A phenylalanine on a loop, beside helices rich in lysine and glutamate, marks this site on a bacterial carboxymuconolactone decarboxylase family protein. The binder is a helical minibinder of 93 residues. All structures and binding changes here are computed, and none is measured in the lab.

Target: MIMANKADYEKGIEIRKKLSGKRFGRASSALAELAPDLEEMLNEVVFGRVWTRPGLELKMRSAVTIAALTALQRLPQLKTHIANGLNAGLTKQEIIEILTHMAFYAGVPTAVNAFQLAKEVFTEEGV

Starting binder and first lead: SSEEKNRLYSEAEEVIRQIAASGNLKLTSAIIYNLRAGVYALGSPEAIRAAIRFLREVAGGADLEEIAREFRKVVEVEDADNVVEPLKEAASN

The two are predicted to dock like this:
């Protein structure tokens, strides 16, 4: 079992607050209800240890995340991470460029689904 | 310091457990998760101490709206609401 410390959890929460903006602390999560230890590990490891690594800027990490979720068609998480991308410093145009790029590496129908989610996010965020 | 914050986080987590055990509010696992996340999001020892005082008053059965008003005087409104809003959700269940 991977055990992380409070400092990693604190760093993870700091990143989540930055990425989520006004959505922070407002989402109900089945994982937090059914498997809170796993949710804690995600905050500690994914956000506290991976997202905090200095080798990529925050917006570049968002671009990689959006690309992966697009290719895998993880649509609920993709919508969340497009919104997170704006808070991480990606512009609307940069997100459009990322999805356009993915049309030719993951397929046009895949990118169309992602563009529909991006349109929803842009409307909801007023961009 | 990191060591001071860790002690304060442990203290806040204990008070959250006391609130859950009291039965005064029904804290689901999701509410507990959001409440803990809200405490960690405060970031400074001073804000965490204020949250602990607030949480202790909740555990003691104080009026949530009244004590939330006092808590909001000490920390930024969005930061305070990360702690207050999960409790308001529990109170409305």
């Amino acid at each position: 079992m991977i055990m992380a410390n409070k400092a990693d959890y604190e760093k993870g929460i700091e990143i989540r607050k930055k990425l989520s903006g006004k959505r922070f602390g407002r989402a109900s999560s089945a994982l937090a209800e059914l498997a809170p230890d796993l949710e804690e590990m995600l905050n500690e490891v994914v956000f506290g240890r991976v997202w905090t690594r200095p080798g990529l800027e925050l917006k570049m990490r968002s671009a990689v995340t959006i690309a992966a979720l697009t290719a895998l068609q993880r649509l609920p998480q993709l919508k969340t991470h497009i919104a997170n991308g704006l808070n991480a410093g990606l512009t609307k145009q940069e997100i459009i460029e990322i999805l356009t790029h993915m049309a030719f590496y993951a397929g046009v129908p895949t990118a169309v689904n992602a563009f529909q989610l991006a349109k929803e996010v842009f409307t909801e965020e007023g961009v | 310091s990191s060591e001071e914050k860790n002690r304060l986080y442990s203290e806040a987590e204990e008070v959250i457990r006391q609130i859950a055990a009291s039965g005064n509010l029904k804290l689901t696992s999701a509410i507990i998760y959001n409440l803990r996340a809200g405490v960690y999001a405060l970031g400074s020892p001073e804000a965490i101490r204020a949250a602990i005082r607030f949480l202790r008053e909740v555990a003691g059965g104080a009026d949530l709206e009244e004590i939330a008003r006092e808590f909001r005087k000490v920390v930024e409104v969005e930061d305070a609401d990360n702690v207050v809003e999960p409790l308001k959700e529990a109170a409305s269940n």

Problem: My colleague expects R to L at binder position 36 to weaken binding. Do you agree?

Solution: Yes, predicted binding falls sharply. R36, on binder helix 2, rests against target Y9 and forms a salt bridge with target E40. The mutant has no reliable pose, which suggests that the charge matters.

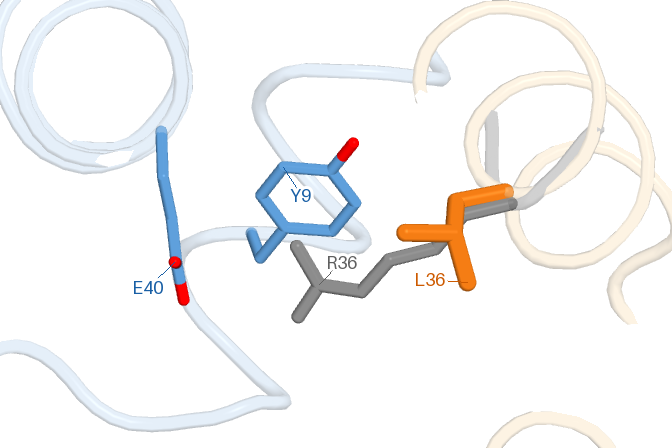
R to L at position 36, overlaid on the earlier pose, with the old side chain gray, the new one orange, and target Y9 and E40 blue. Each close-up shows one of several predicted models, with close polar atoms joined by dashes; some don't hold up in repeat predictions, and the text doesn't count them.

Problem: Could Y to R at position 9, A to E at 30, N to Q at 34 and Y to K at 40 boost binding?

Solution: No, they likely reduce it greatly, and the binder's placement becomes uncertain. In the current lead, binder Y9 and Y40 together cover target K6, Y9, E10 and I13. Losing both rings may be costly, but no substitution is isolated.

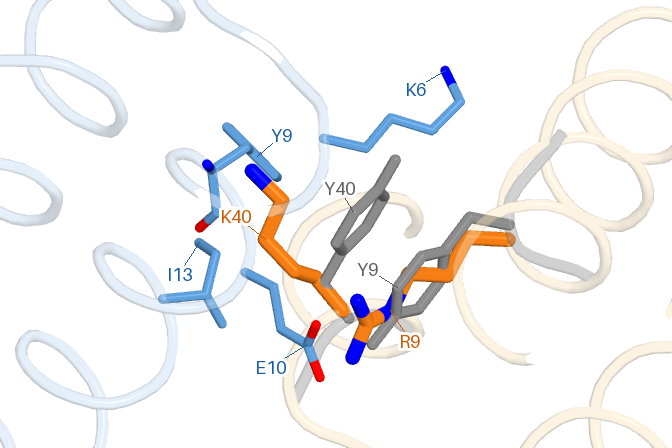
Y to K at position 40 and Y to R at 9, overlaid on the earlier pose near target K6, Y9, E10 and I13.

Problem: Predict the consequence of Y to R at position 9, E to R at 13, Y to F at 33 and A to E at 41.

Solution: Probably much weaker engagement, with no dependable pose. Two arginines replace residues that contact the positive target K6, and phenylalanine lacks the hydroxyl that binder Y33 offers target E39 and N43. Any of the four substitutions could contribute.

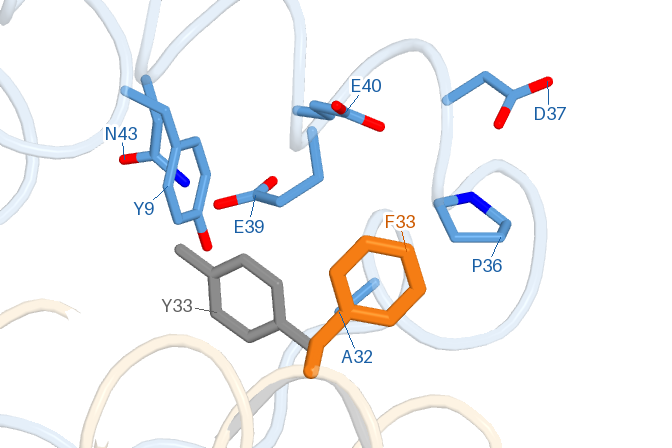
Y to F at position 33, overlaid on the earlier pose near target A32, E39 and N43.

Problem: What is the outcome of Y to E at position 9, A to V at 37, Y to E at 40 and A to R at 41?

Solution: A large predicted reduction, without a clear binding mode. Both tyrosines lie against target E10, so glutamates may be repelled. Larger residues at binder positions 37 and 41 might also crowd target F24.

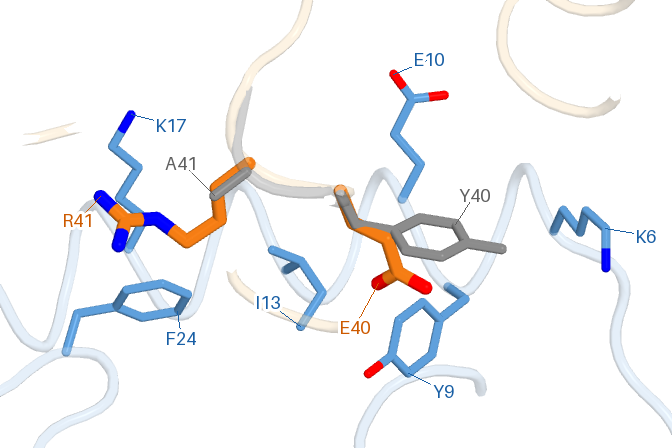
Y to E at position 40 and A to R at 41, overlaid on the earlier pose near target E10, I13, K17 and F24.

Problem: Is binding lost with K to Y at position 5, N to T at 6, E to V at 78 and N to D at 82?

Solution: Yes, modelled binding declines steeply, and the mutant cannot be placed reliably. Removing the salt bridge from binder K5 to target E10 is one possible cause, and disturbing binder N6 against target K6 is another.

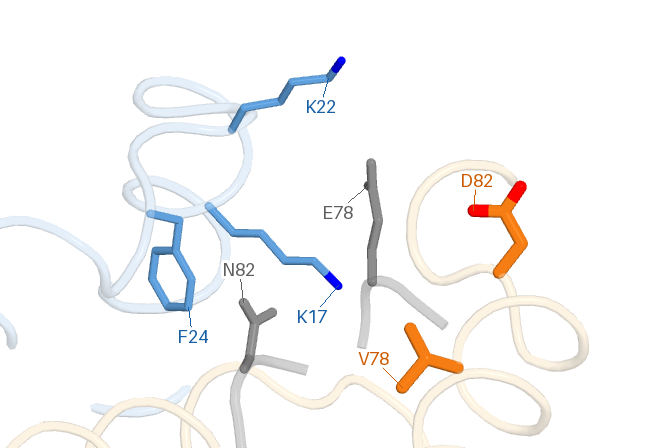
N to D at position 82 and E to V at 78, overlaid on the earlier pose near target K17, K22 and F24.

Problem: Does N to S at position 82 improve recognition of the target?

Solution: No, predicted recognition is about the same. On binder helix 5, serine leans on target F24 as asparagine does, so this contact seems not to need the amide.

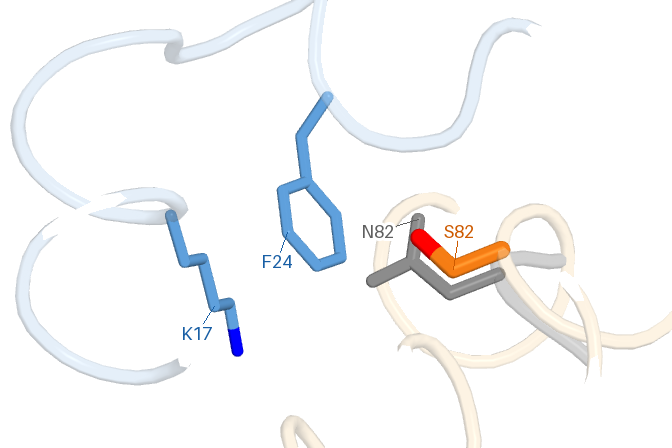
N to S at position 82, with target K17 and F24.

Problem: Is it true, as my colleague thinks, that N to D at position 82 alone weakens binding?

Solution: No, computed binding is comparable. Aspartate keeps the contact with target F24 and adds a salt bridge to target K17, but binder A41 loses its backbone hydrogen bond to that lysine. The effects may cancel.

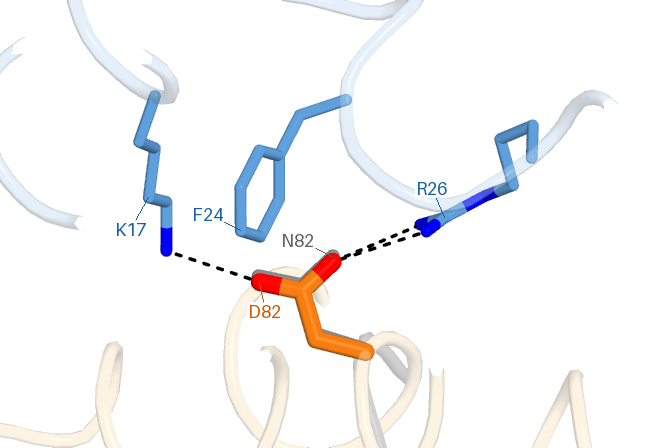
N to D at position 82, with target K17, F24 and R26.

Problem: Could E to F at position 13 strengthen binding?

Solution: No, it likely weakens binding severely. E13, on binder helix 1, forms a salt bridge with target K6. An uncharged ring cannot replace that pairing, which may be why no convincing pose emerges.

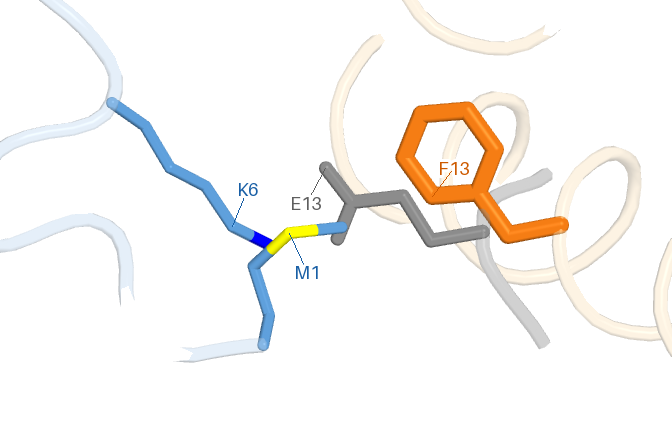
E to F at position 13, with target M1 and K6.

Problem: Predict how R to K at position 36 affects engagement.

Solution: Probably stronger engagement, and this mutant becomes the current lead. Lysine keeps the contact with target Y9 and the salt bridge to target E40, and now also packs against that glutamate. Arginine's close approach to target K6 disappears, so the gain plausibly comes from keeping attraction while easing repulsion.

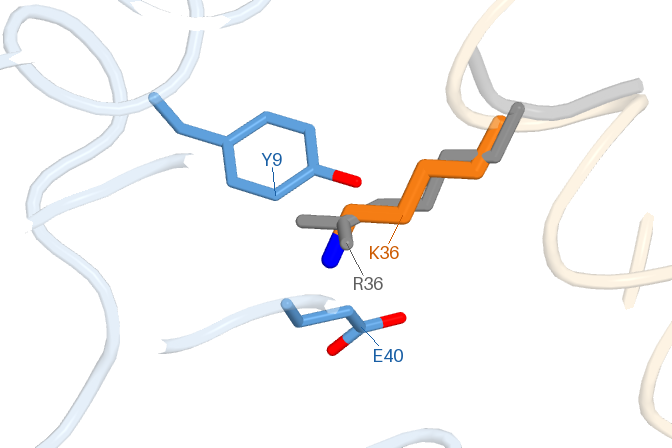
R to K at position 36, with target Y9 and E40.

Problem: What is the binding outcome of E to D at position 13?

Solution: A predicted reduction. Aspartate has the same charge but is one carbon shorter, and here it loses the salt bridge to target K6. Reach appears to matter.

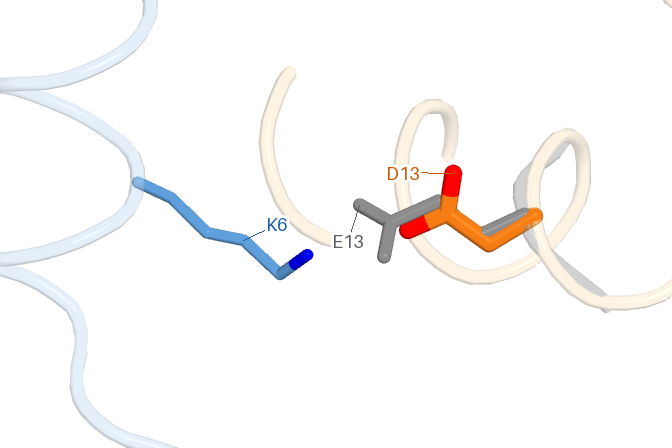
E to D at position 13, with target K6.

Problem: Is binding lost with A to F at position 30?

Solution: No, it is predicted to be preserved. The ring keeps alanine's packing against target A32 and E33 and adds target S28. Perhaps offsetting this, target E33 loses a backbone hydrogen bond from this position and its contact with binder S29.

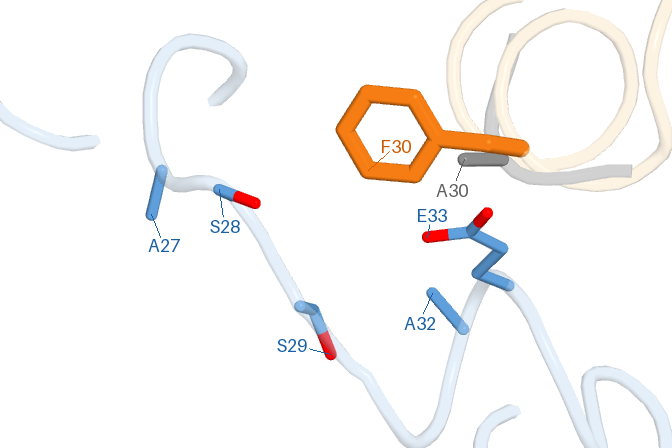
A to F at position 30, with target S28, A32 and E33.

Problem: Does S to P at position 29 confer improved recognition?

Solution: Yes, modelled recognition improves, and P29 joins K36 in the current lead. Proline sits against target E33 as serine does, while binder Y33 gains a hydrogen bond to target R16. Proline's rigidity may steady this part of helix 2.

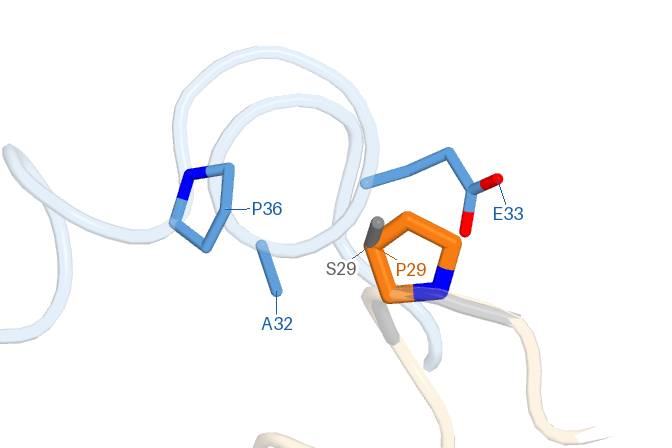
S to P at position 29, with target A32, E33 and P36.

Problem: My colleague suspects that E to Y at position 85 makes binding poorer. What is your opinion?

Solution: Predicted binding is comparable. Glutamate only grazes target R26, whereas tyrosine lies against it, but the added contact brings no clear benefit and is not kept here.

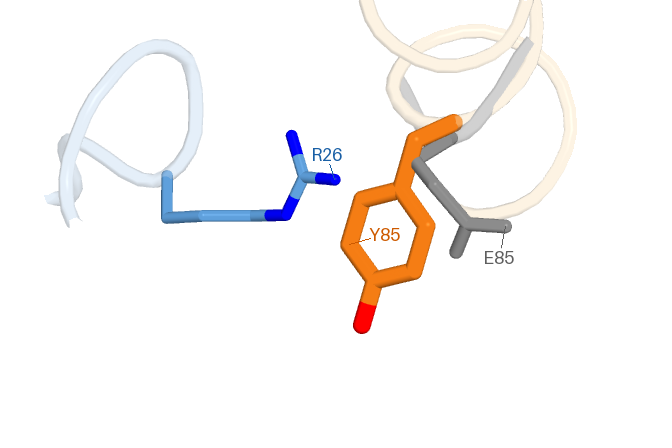
E to Y at position 85, with target R26.

Problem: Could S to E at position 44 boost binding?

Solution: No, binding likely stays level. Neither residue in this binder loop makes lasting contact with the target.

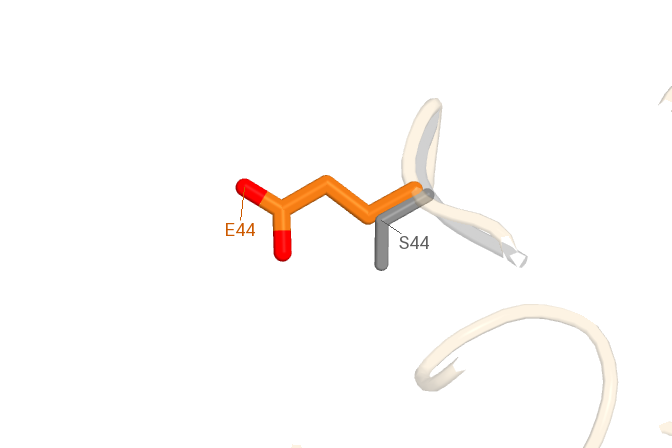
S to E at position 44, with no target residue close enough to draw.

Problem: Predict the consequence of E to D at position 13, P to S at 29, Y to S at 33 and K to R at 36.

Solution: Probably far weaker engagement. Both adopted substitutions are undone, returning arginine to the vicinity of target K6, and binder position 33 loses hydrogen bonds to target R16, E39 and N43. Binder D13 does reach target K6 this time. The loss cannot be assigned to one substitution.

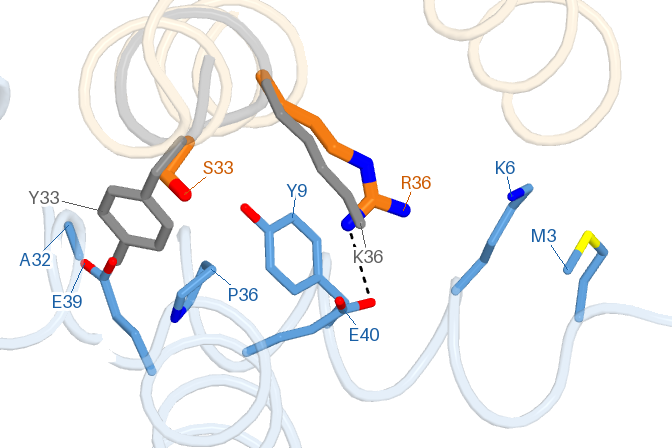
Y to S at position 33 and K to R at 36, with target K6, Y9, E39 and E40.

Problem: What happens to binding with P to R at position 29?

Solution: A computed reduction. Arginine still touches target E33, adds hydrogen bonds to it and reaches target P36, so the contacts do not explain the decline. Losing proline's rigidity might.

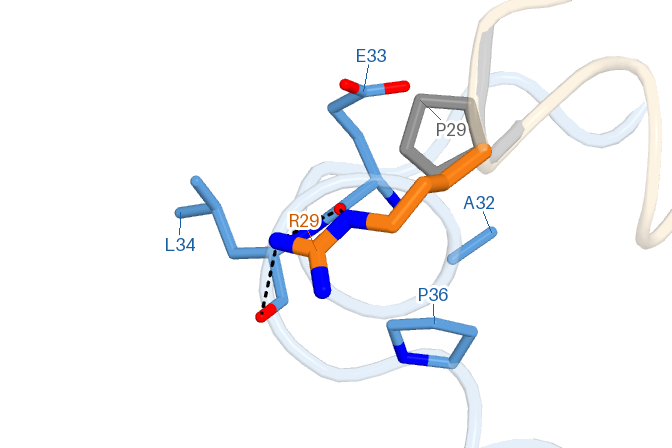
P to R at position 29, with target E33 and P36.

Problem: Is binding lost with S to D at position 10, A to S at 30, Y to S at 33 and E to Y at 85?

Solution: No, predicted binding rises, and all four enter the current lead. Binder D10 forms a salt bridge with target K6 as binder E13 gives up its own. Binder S30 and N34 gain hydrogen bonds to the target loop's backbone, at S29 and G25 respectively. Binder S33 keeps only tyrosine's hydrogen bond to target E39, and binder Y85 meets target R26. Since Y85 alone is neutral, the gain probably needs one or more of the others.

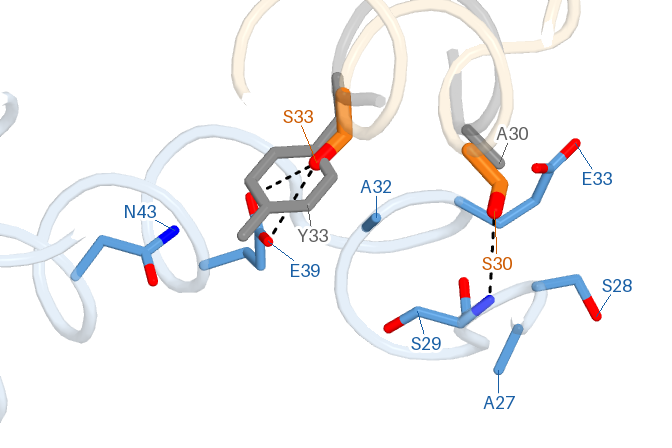
Y to S at position 33 and A to S at 30, with target S28, S29, E33 and E39.

Problem: Does A to L at position 37 improve recognition?

Solution: No, predicted recognition worsens greatly. Alanine lightly brushes target Y9, I13, R16 and F24, while leucine presses against I13 and F24. Such hydrophobic contact is often favorable, so the loss suggests there is too little room.

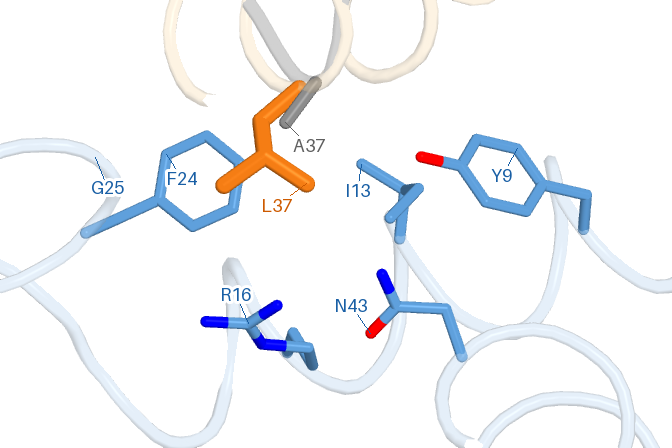
A to L at position 37, with target Y9, I13, R16 and F24.

Problem: My colleague expects poorer binding from K to Q at position 5, E to S at 13, D to N at 81 and N to D at 82. Is that so?

Solution: Yes, modelled binding is much poorer, although binder D82 gains salt bridges to target K17 and R26. Binder Q5 offers target E10 only a hydrogen bond in place of a salt bridge, and binder S13 removes a negative charge near target K6. Either may contribute, but neither is tested alone.

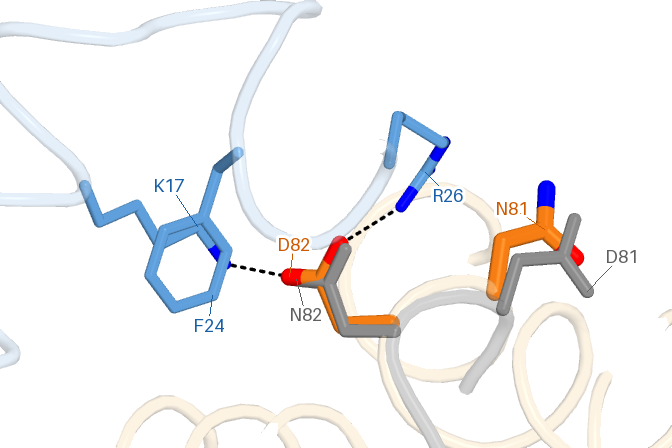
N to D at position 82 and D to N at 81, with target K17, F24 and R26.

The best design overall carries S to D at position 10, S to P at 29, A to S at 30, Y to S at 33, R to K at 36 and E to Y at 85. It is predicted to bind far better than the start, with a confidently modelled interface.

Its sequence: SSEEKNRLYDEAEEVIRQIAASGNLKLTPSIISNLKAGVYALGSPEAIRAAIRFLREVAGGADLEEIAREFRKVVEVEDADNVVYPLKEAASN

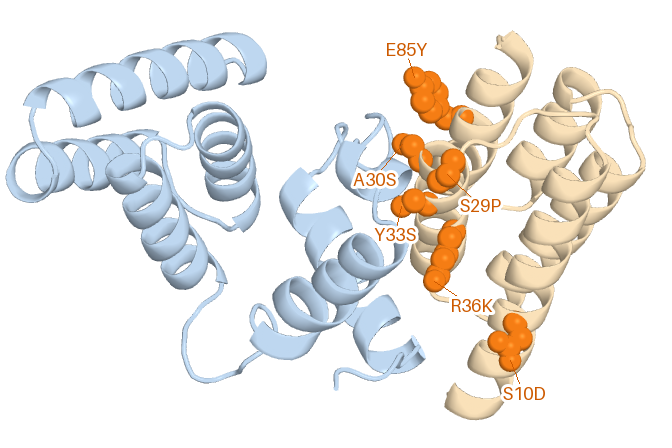
The final complex, with the target pale blue, the binder pale orange and side chains that differ from the start as orange spheres.

The predictions favor matched charges along binder helix 1: K5 for target E10, and acids within reach of target K6, supplied by D10 with E13 nearby. On helix 2 they favor lysine at 36 for target E40, proline at 29 and a small residue at 37. Serines at 30 and 33 provide hydrogen bonds, though their support comes only from a combined mutant.

Binder Y9 and Y40 cover the target helix from K6 to I13, and every mutant replacing either fares badly, always alongside other substitutions. Binder A41 and D79 hold target K17, while the more tolerant binder positions 82 and 85 meet target F24 and R26. The predictions disfavor hydrophobic replacements for the charges at binder positions 13 and 36, arginine in place of proline at 29, and added bulk at 37.